# Substitutions in a nanobody against an XRE family regulator

The target is an XRE family transcriptional regulator from Bacillaceae, or possibly one domain of it. The site spanned several helices and the loops beside them, with a hydrophobic patch near a polar stretch rich in basic residues. All structures and binding effects below were predicted by computation, and none was measured.

Target sequence: MIRNRLAIVMAEKGIKSVSELQRIIDDKGLSISRRTLDKFYNNKNNNVSYDTLETLCHALDIELHELLALGK

Starting nanobody: EVQLQESGGGLVQAGGSLRLSCAASGSIAGVNRMGWYRQAPGKQREVVAVIVGDKMTAYVDSVKGRFTISRDNAKNTVYLQMNSLKPEDTAVYYCNVVWGDDDDDEEWGKGTLVTVSS

Backbone model:
Amino acid sequence: MIRNRLAIVMAEKGIKSVSELQRIIDDKGLSISRRTLDKFYNNKNNNVSYDTLETLCHALDIELHELLALGK
Amino acid sequence: EVQLQESGGGLVQAGGSLRLSCAASGSIAGVNRMGWYRQAPGKQREVVAVIVGDKMTAYVDSVKGRFTISRDNAKNTVYLQMNSLKPEDTAVYYCNVVWGDDDDDEEWGKGTLVTVSS
Repeated sequence: MIRNRLAIVMAEKGIKSVSELQRIIDDKGLSISRRTLDKFYNNKNNNVSYDTLETLCHALDIELHELLALGK
Repeated sequence: EVQLQESGGGLVQAGGSLRLSCAASGSIAGVNRMGWYRQAPGKQREVVAVIVGDKMTAYVDSVKGRFTISRDNAKNTVYLQMNSLKPEDTAVYYCNVVWGDDDDDEEWGKGTLVTVSS
């Protein structure tokens, strides 16, 4: 099962809200729609584009395995 | 303004269990994220567990499989069940609530001390 780690990564980095994360993304010159960001944050099962995963990893300065983990 | 009060801390032997409670003075039904953090002496406060919405939980690796976060909206309470406790878990534990979508809408409890003796 793939575990979505966005909320714990945000908590580790002191990012309190989706609005704060959106500002970080925007400030770095990256782009993701708020609707897409909300769906990912709330773990609403949709297809996830490689672009979305790349944007989140760059914005948070993390590797993909820190964002999505395979396991129990 | 909602206030948070932790309880359930105390002294416990290694391998033991404790259940922390965080009672909110108002409704938590619309709360976006709740979490438990801990701060050991001389260290920075660190996240332990978060819950998003009613069911999406995540844990730091050091507690995964031993700790369980949960919420009871009817009682306006967040819990942390801590099993297989280790001396390294000794810290003041804080409850945190983030309301809605706004950075300024968070609340912290006053903390409850957990001491795990070897």

Residues are numbered sequentially along each chain, not by an antibody scheme. At the start, the binder's framework and CDR2 covered the target's A7, I8 and A11, while acidic CDR3 residues faced the target's K16, R23 and R34. Each step altered the best design so far, called the parent sequence, and was compared with it.

## Step 1: N32→Q and V52→K

With N32→Q and V52→K, predicted binding weakened. Binder N32 in CDR1 and V52 in CDR2 had both rested against the target's Y41. Longer side chains, one charged, may have fitted poorly around that ring, but the variant could not be placed reliably. The parent sequence stayed.

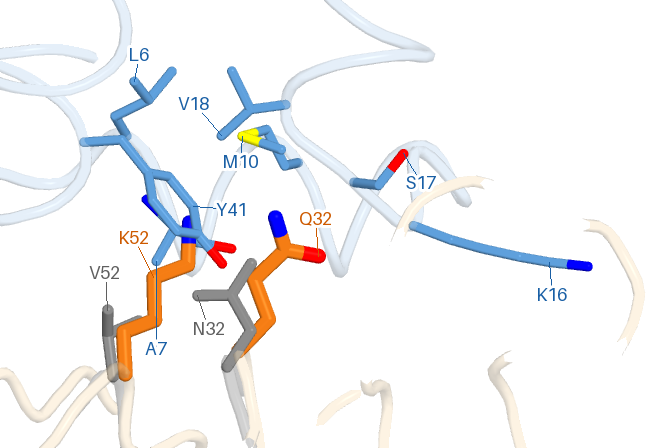
V52→K and N32→Q laid onto the earlier pose near the target's K16 and Y41, with old side chains gray, new ones orange and target residues blue. The close-ups each come from a single predicted structure, whose polar contacts are dashed; only those that persist from model to model count as bonds in the text.

## Step 2: V50→F and D101→Q

As a variant of the parent sequence, the binder with V50→F and D101→Q was predicted to be weaker, and was set aside. In CDR2, V50 had fitted against the target's A7 and I8, where a ring may be too bulky. In CDR3, glutamine removed the charge that paired D101 with the target's R34. No dependable pose emerged to test either explanation.

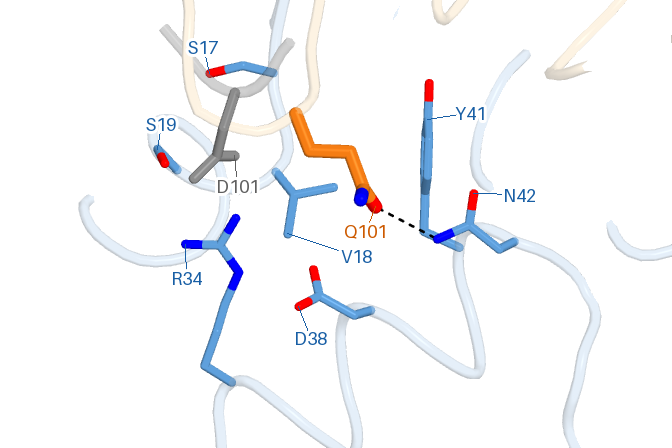
D101→Q with the target's S17, S19 and R34.

## Step 3: R33→G, V52→I and D101→T

Predicted affinity after R33→G, V52→I and D101→T was reduced, so none was kept. Binder R33, in CDR1, had lain against the target's A11 and K16 and hydrogen-bonded to the I15 backbone. Glycine has no side chain for this, threonine cannot form D101's salt bridge, and isoleucine added bulk beside the target's Y41. The new pose was uncertain.

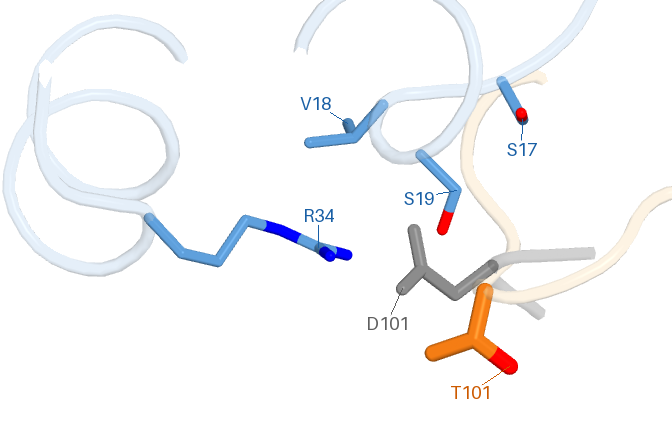
D101→T with the target's S17, V18, S19 and R34.

## Step 4: R33→E, M56→Q and D101→W

The complex bearing R33→E, M56→Q and D101→W was predicted to be looser, and the parent sequence remained. Glutamate cannot replace arginine as a donor to the target's I15 backbone, and tryptophan put a large neutral ring in place of an acid. Binder M56, in CDR2, had leaned on the target's N43. Without a trustworthy pose, the cause stayed open.

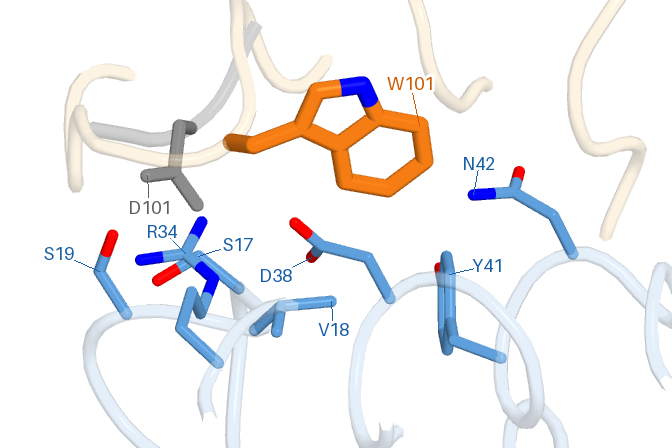
D101→W with the target's S19, R34 and Y41.

## Step 5: V98→E and D101→Q

With V98→E and D101→Q, modelled binding weakened, and both were dropped. Binder V98, in CDR3, had only grazed the target's K16. An acid there might have paired with the lysine, but no reliable pose showed this, and position 101 again lost its charge.

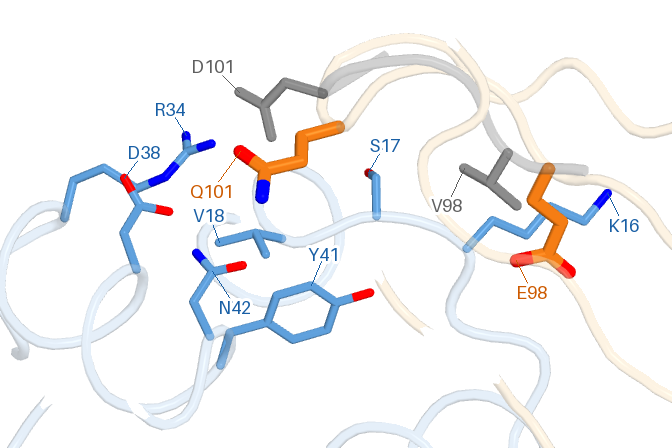
D101→Q and V98→E with the target's K16, S17 and R34.

## Step 6: M56→Y and V98→I

The variant carrying M56→Y and V98→I was a stronger predicted binder and became the parent sequence. Binder Y56 kept methionine's contact with the target's N43, reached N4 as well, and hydrogen-bonded to its backbone. I98 settled against the target's K16, whose long hydrocarbon stem suits a nonpolar neighbor. Either could explain the gain. Elsewhere, binder R33 left the target's K16, and D101 traded a backbone hydrogen bond to the target's S19 for closer packing.

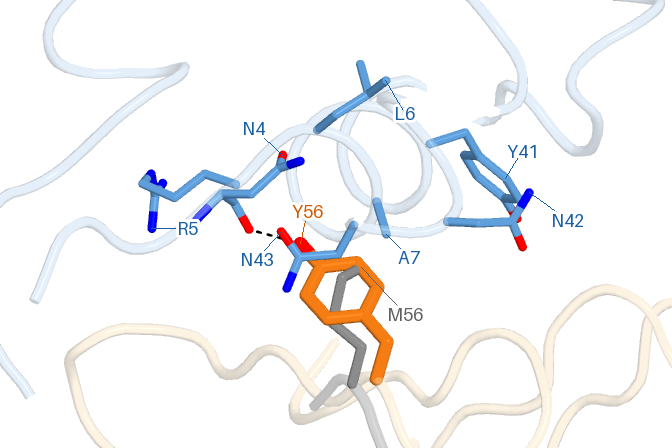
M56→Y with the target's N4 and N43.

## Step 7: G100→R and D101→S

Computed affinity after G100→R and D101→S was about unchanged, and the parent sequence was retained. Neither residue at CDR3 position 100 held a lasting contact, and S101 gave up aspartate's links to the target's S19 and R34. Binder D104 replaced D103 in bonding to the target's S17, and D103 no longer sat near the like-charged E20. These shifts may have offset the losses, which included binder N32's hydrogen bond to the target's Y41.

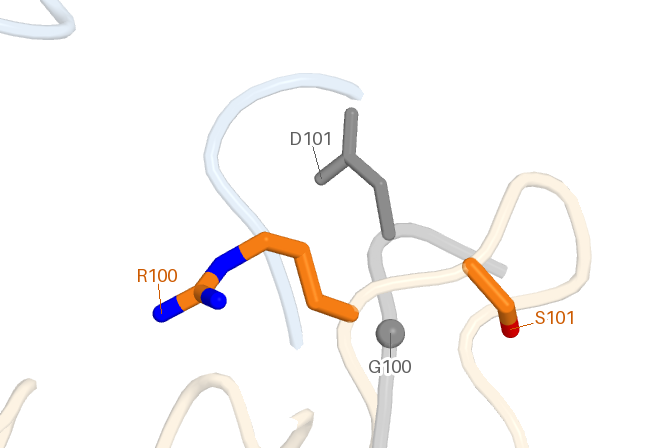
D101→S and G100→R, with the old binder laid onto the new pose and no target residue close enough to draw.

## Step 8: D101→E, D104→P and E106→D

The complex with D101→E, D104→P and E106→D in CDR3 was predicted to be far looser, and nothing was carried forward. Binder E106 had lain along the target's K16 and formed a salt bridge with it, which the shorter aspartate may have been unable to keep. E101 preserved a charge, while proline stiffened the loop where D104 had made no persistent contact. The variant's placement was unresolved.

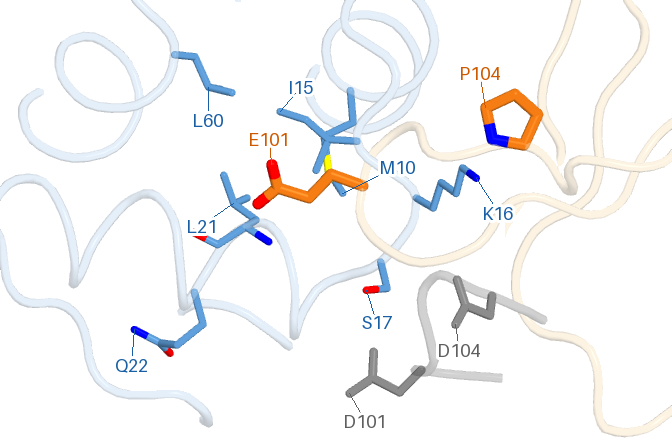
D101→E and D104→P laid onto the earlier pose near the target's I15, K16 and S17.

## Step 9: D101→E, D103→H and D104→P

With D101→E, D103→H and D104→P, predicted binding improved, giving a new parent sequence. Binder E101 kept the bonds to the target's S19 and R34 and added one from its own backbone to S17. P104 nestled against the target's K16 and E20, and D102 gained a hydrogen bond to S19. H103 lost aspartate's links to the target's S17 and R23, but also its unfavorable closeness to E20.

Step 8 shared two of these substitutions, so the difference lay in keeping E106, introducing H103, or both.

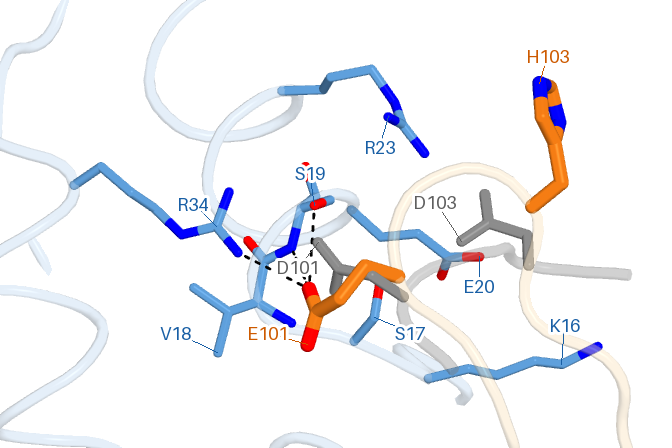
D101→E and D103→H with the target's S17, S19, E20, R23 and R34.

## Step 10: R33→K, V52→I and Y56→M

The variant with R33→K, V52→I and Y56→M was a far weaker predicted binder and was discarded. Lysine kept arginine's charge, yet only brushed the target's A11 and lost the bond to the I15 backbone. M56 touched the target's N43 but gave up N4. Binder N32 also lost its hydrogen bonds to the target's K16 and Y41. I52 added contact with the target's A7, apparently too little to compensate.

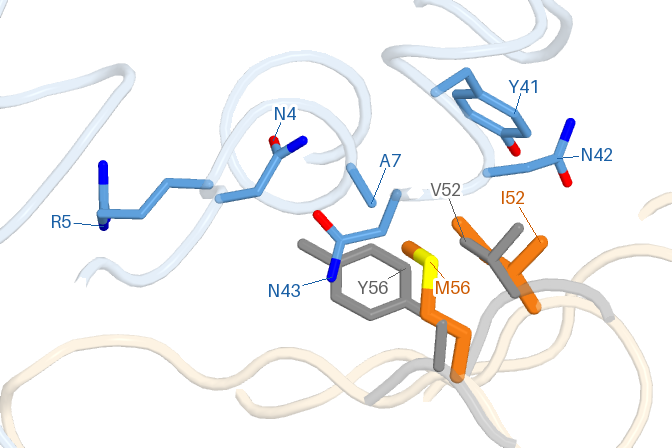
Y56→M and V52→I with the target's N4, A7, Y41 and N43.

## Step 11: R33→S and D102→R

Predicted affinity after R33→S and D102→R was greatly reduced, leaving the parent sequence in place. Serine was probably too short to reach the target's A11 and I15. Binder D102 had bonded to the target's S19 and, through its backbone, to R23, where an incoming arginine risked repulsion. No convincing pose was available to confirm either effect.

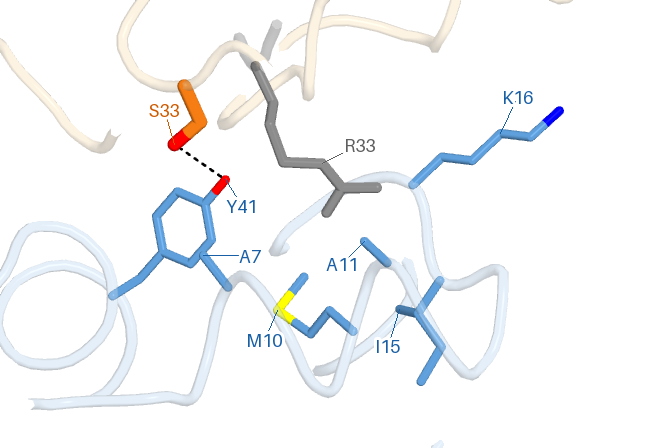
R33→S with the target's A11, I15 and K16.

## Step 12: M34→A and W99→Y

The complex bearing M34→A in CDR1 and W99→Y in CDR3 was predicted to be tighter, and both entered the parent sequence. Neither position contacted the target consistently, before or after, so direct contacts did not explain the gain. The smaller side chains may have let the loops settle differently: binder E101 and P104 gained packing against the target's S19 and S17, respectively, while N32 lost its bond to the target's K16 backbone.

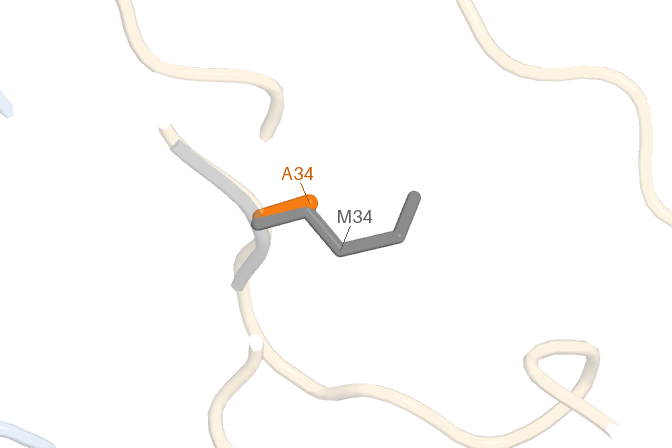
M34→A, with no target residue close enough to draw.

## Step 13: Y59→W, E101→K and P104→I

With Y59→W, E101→K and P104→I, computed binding weakened, and none was adopted. Binder K101 lost all of glutamate's contacts with the target's S17, V18, S19 and R34, plausibly because a positive charge is unwelcome beside R34. I104 merely skimmed the target's K16. In CDR2, W59 made firmer contact with the target's R3 and reached K72, but binder K64 lost its packing against R3.

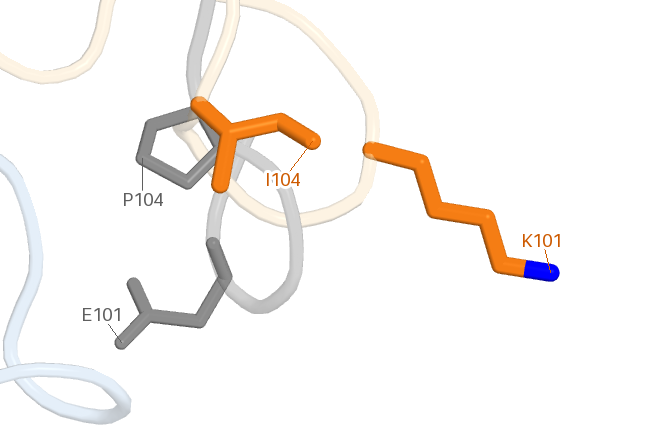
E101→K and P104→I, with the old binder laid onto the new pose and no target residue near enough to draw.

## Step 14: N32→D, G100→T and E101→D

As a variant of the parent sequence, the design with N32→D, G100→T and E101→D was predicted to bind less well, and was not kept. Binder D32 preserved the hydrogen bond to the target's Y41. D101 still paired with the target's R34 but lost glutamate's packing against V18 and S19. T100 lost glycine's faint touch on the target's S17, and P104 slipped off K16 and S17. The shorter acid or the loss of flexible glycine may have shifted the loop.

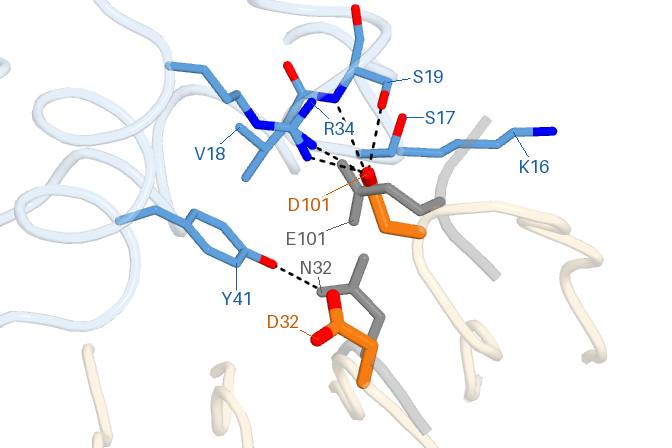
E101→D and N32→D with the target's V18, S19, R34 and Y41.

## Step 15: G100→P and D102→Y

Modelled affinity after G100→P and D102→Y fell sharply, so the parent sequence stood. Proline restricts the backbone where glycine had allowed freedom, and tyrosine replaced a small acid bonded to the target's S19. Either might have disturbed CDR3, but the pose was too uncertain to tell.

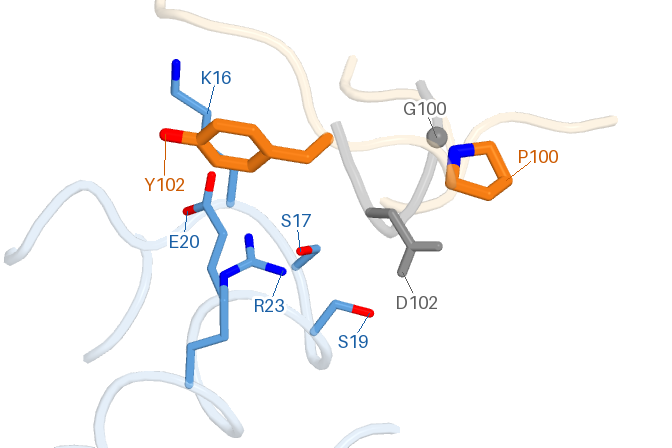
D102→Y and G100→P laid onto the earlier pose near the target's S17, S19 and R23.

## Step 16: R33→I and Y56→M

The complex with R33→I and Y56→M was predicted to be much looser, and both were rejected. Binder I33 could not hydrogen-bond to the target's I15 backbone and also left A11, while M56 lost N4 and only skirted N43. Binder N32, V50 and V52 lost contacts with the target's Y41, I8 and N42, respectively. This suggested a wider loosening, despite a new salt bridge from framework D61 to the target's R5.

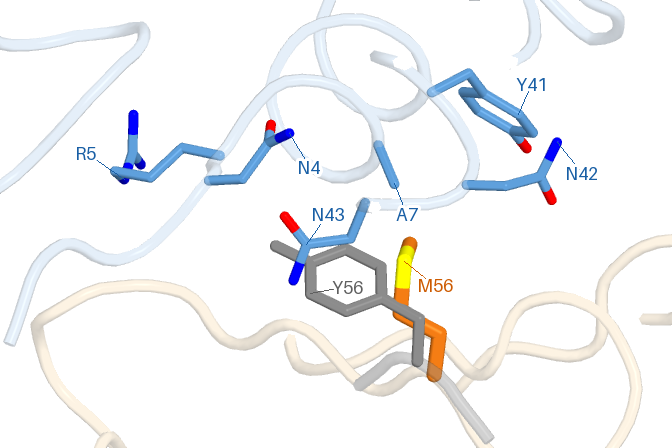
Y56→M with the target's N4, Y41 and N43.

## Step 17: Y59→R and P104→V

With Y59→R and P104→V, predicted binding weakened, and the parent sequence was kept. Binder R59, like tyrosine, made only glancing contacts, and brought positive charge near the target's R3 and R5. V104 held the target's K16 but lost S17 and E20. Binder E101 also lost hydrogen bonds along the target's S17 to S19, hinting that proline had helped hold the loop in shape.

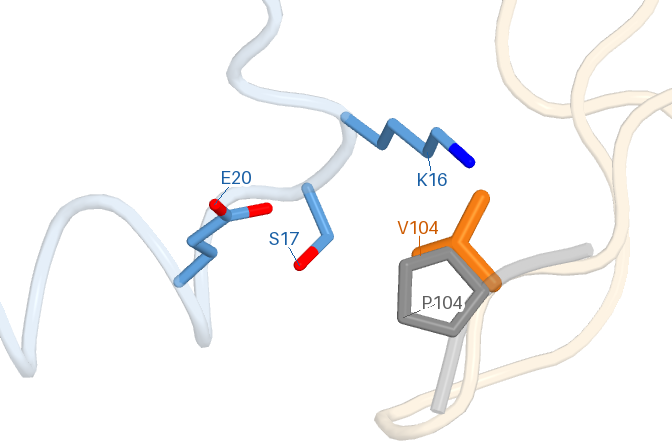
P104→V with the target's K16, S17 and E20.

## Step 18: N32→L, R33→M and V50→I

The variant bearing N32→L, R33→M and V50→I was a far weaker predicted binder and was not taken up. The nonpolar CDR1 side chains could not reproduce the hydrogen bonds to the target's Y41 and I15, and isoleucine added bulk against the target's A7 and I8. The model found no credible placement, so these explanations remained inferences.

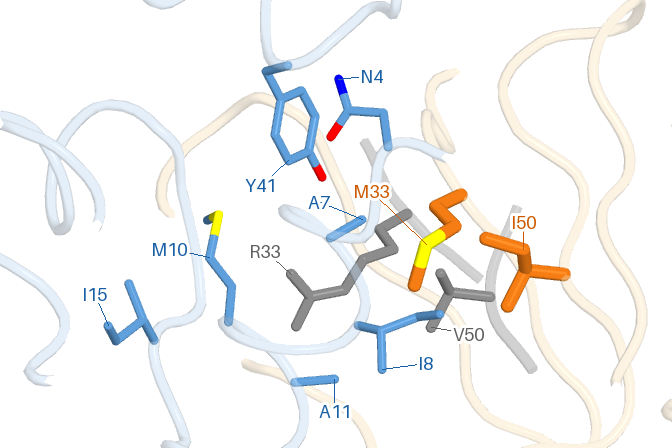
R33→M and V50→I with the target's A7, I8, A11 and I15.

## The resulting design

The best design came from step 12 and carried M34→A, M56→Y, V98→I, W99→Y, D101→E, D103→H and D104→P. It was predicted to bind far better than the starting nanobody, with a confidently modelled interface.

Final sequence: EVQLQESGGGLVQAGGSLRLSCAASGSIAGVNRAGWYRQAPGKQREVVAVIVGDKYTAYVDSVKGRFTISRDNAKNTVYLQMNSLKPEDTAVYYCNVIYGEDHPDEEWGKGTLVTVSS

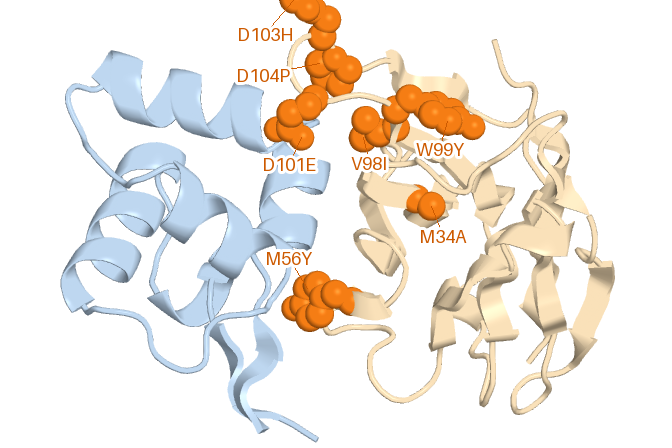
The whole final complex, with the target pale blue, the binder pale orange and side chains that differ from the start as orange spheres.

## What the predictions favor against this target

Substitutions were always tried in groups, so these preferences are inferred. The predictions favored small nonpolar side chains at binder positions 47, 50, 58 and 60 over the target's I8 and its neighbors, and valine at 52 against Y41. Hydrogen-bonding residues bordered this patch: binder N32 to the target's Y41, R33 to the I15 backbone, and Y56 to the N4 backbone. Every variant replacing R33, even with lysine, was predicted to bind worse.

In CDR3, the predictions favored E101 against the target's S17 to S19 and R34, although step 7 showed that losing an acid there could be offset. They also favored a flexible G100, D102 beside the target's S19 and R23, and I98, P104 and E106 around the target's K16. Smaller side chains at binder positions 34 and 99 helped as a pair, apparently indirectly.

The predictions argued against extra bulk at binder positions 50 and 52, positive charge at 101 or 102, replacing P104 and shortening E106. An acid at 103 appeared dispensable, since its salt bridge to the target's R23 came with likely repulsion from E20.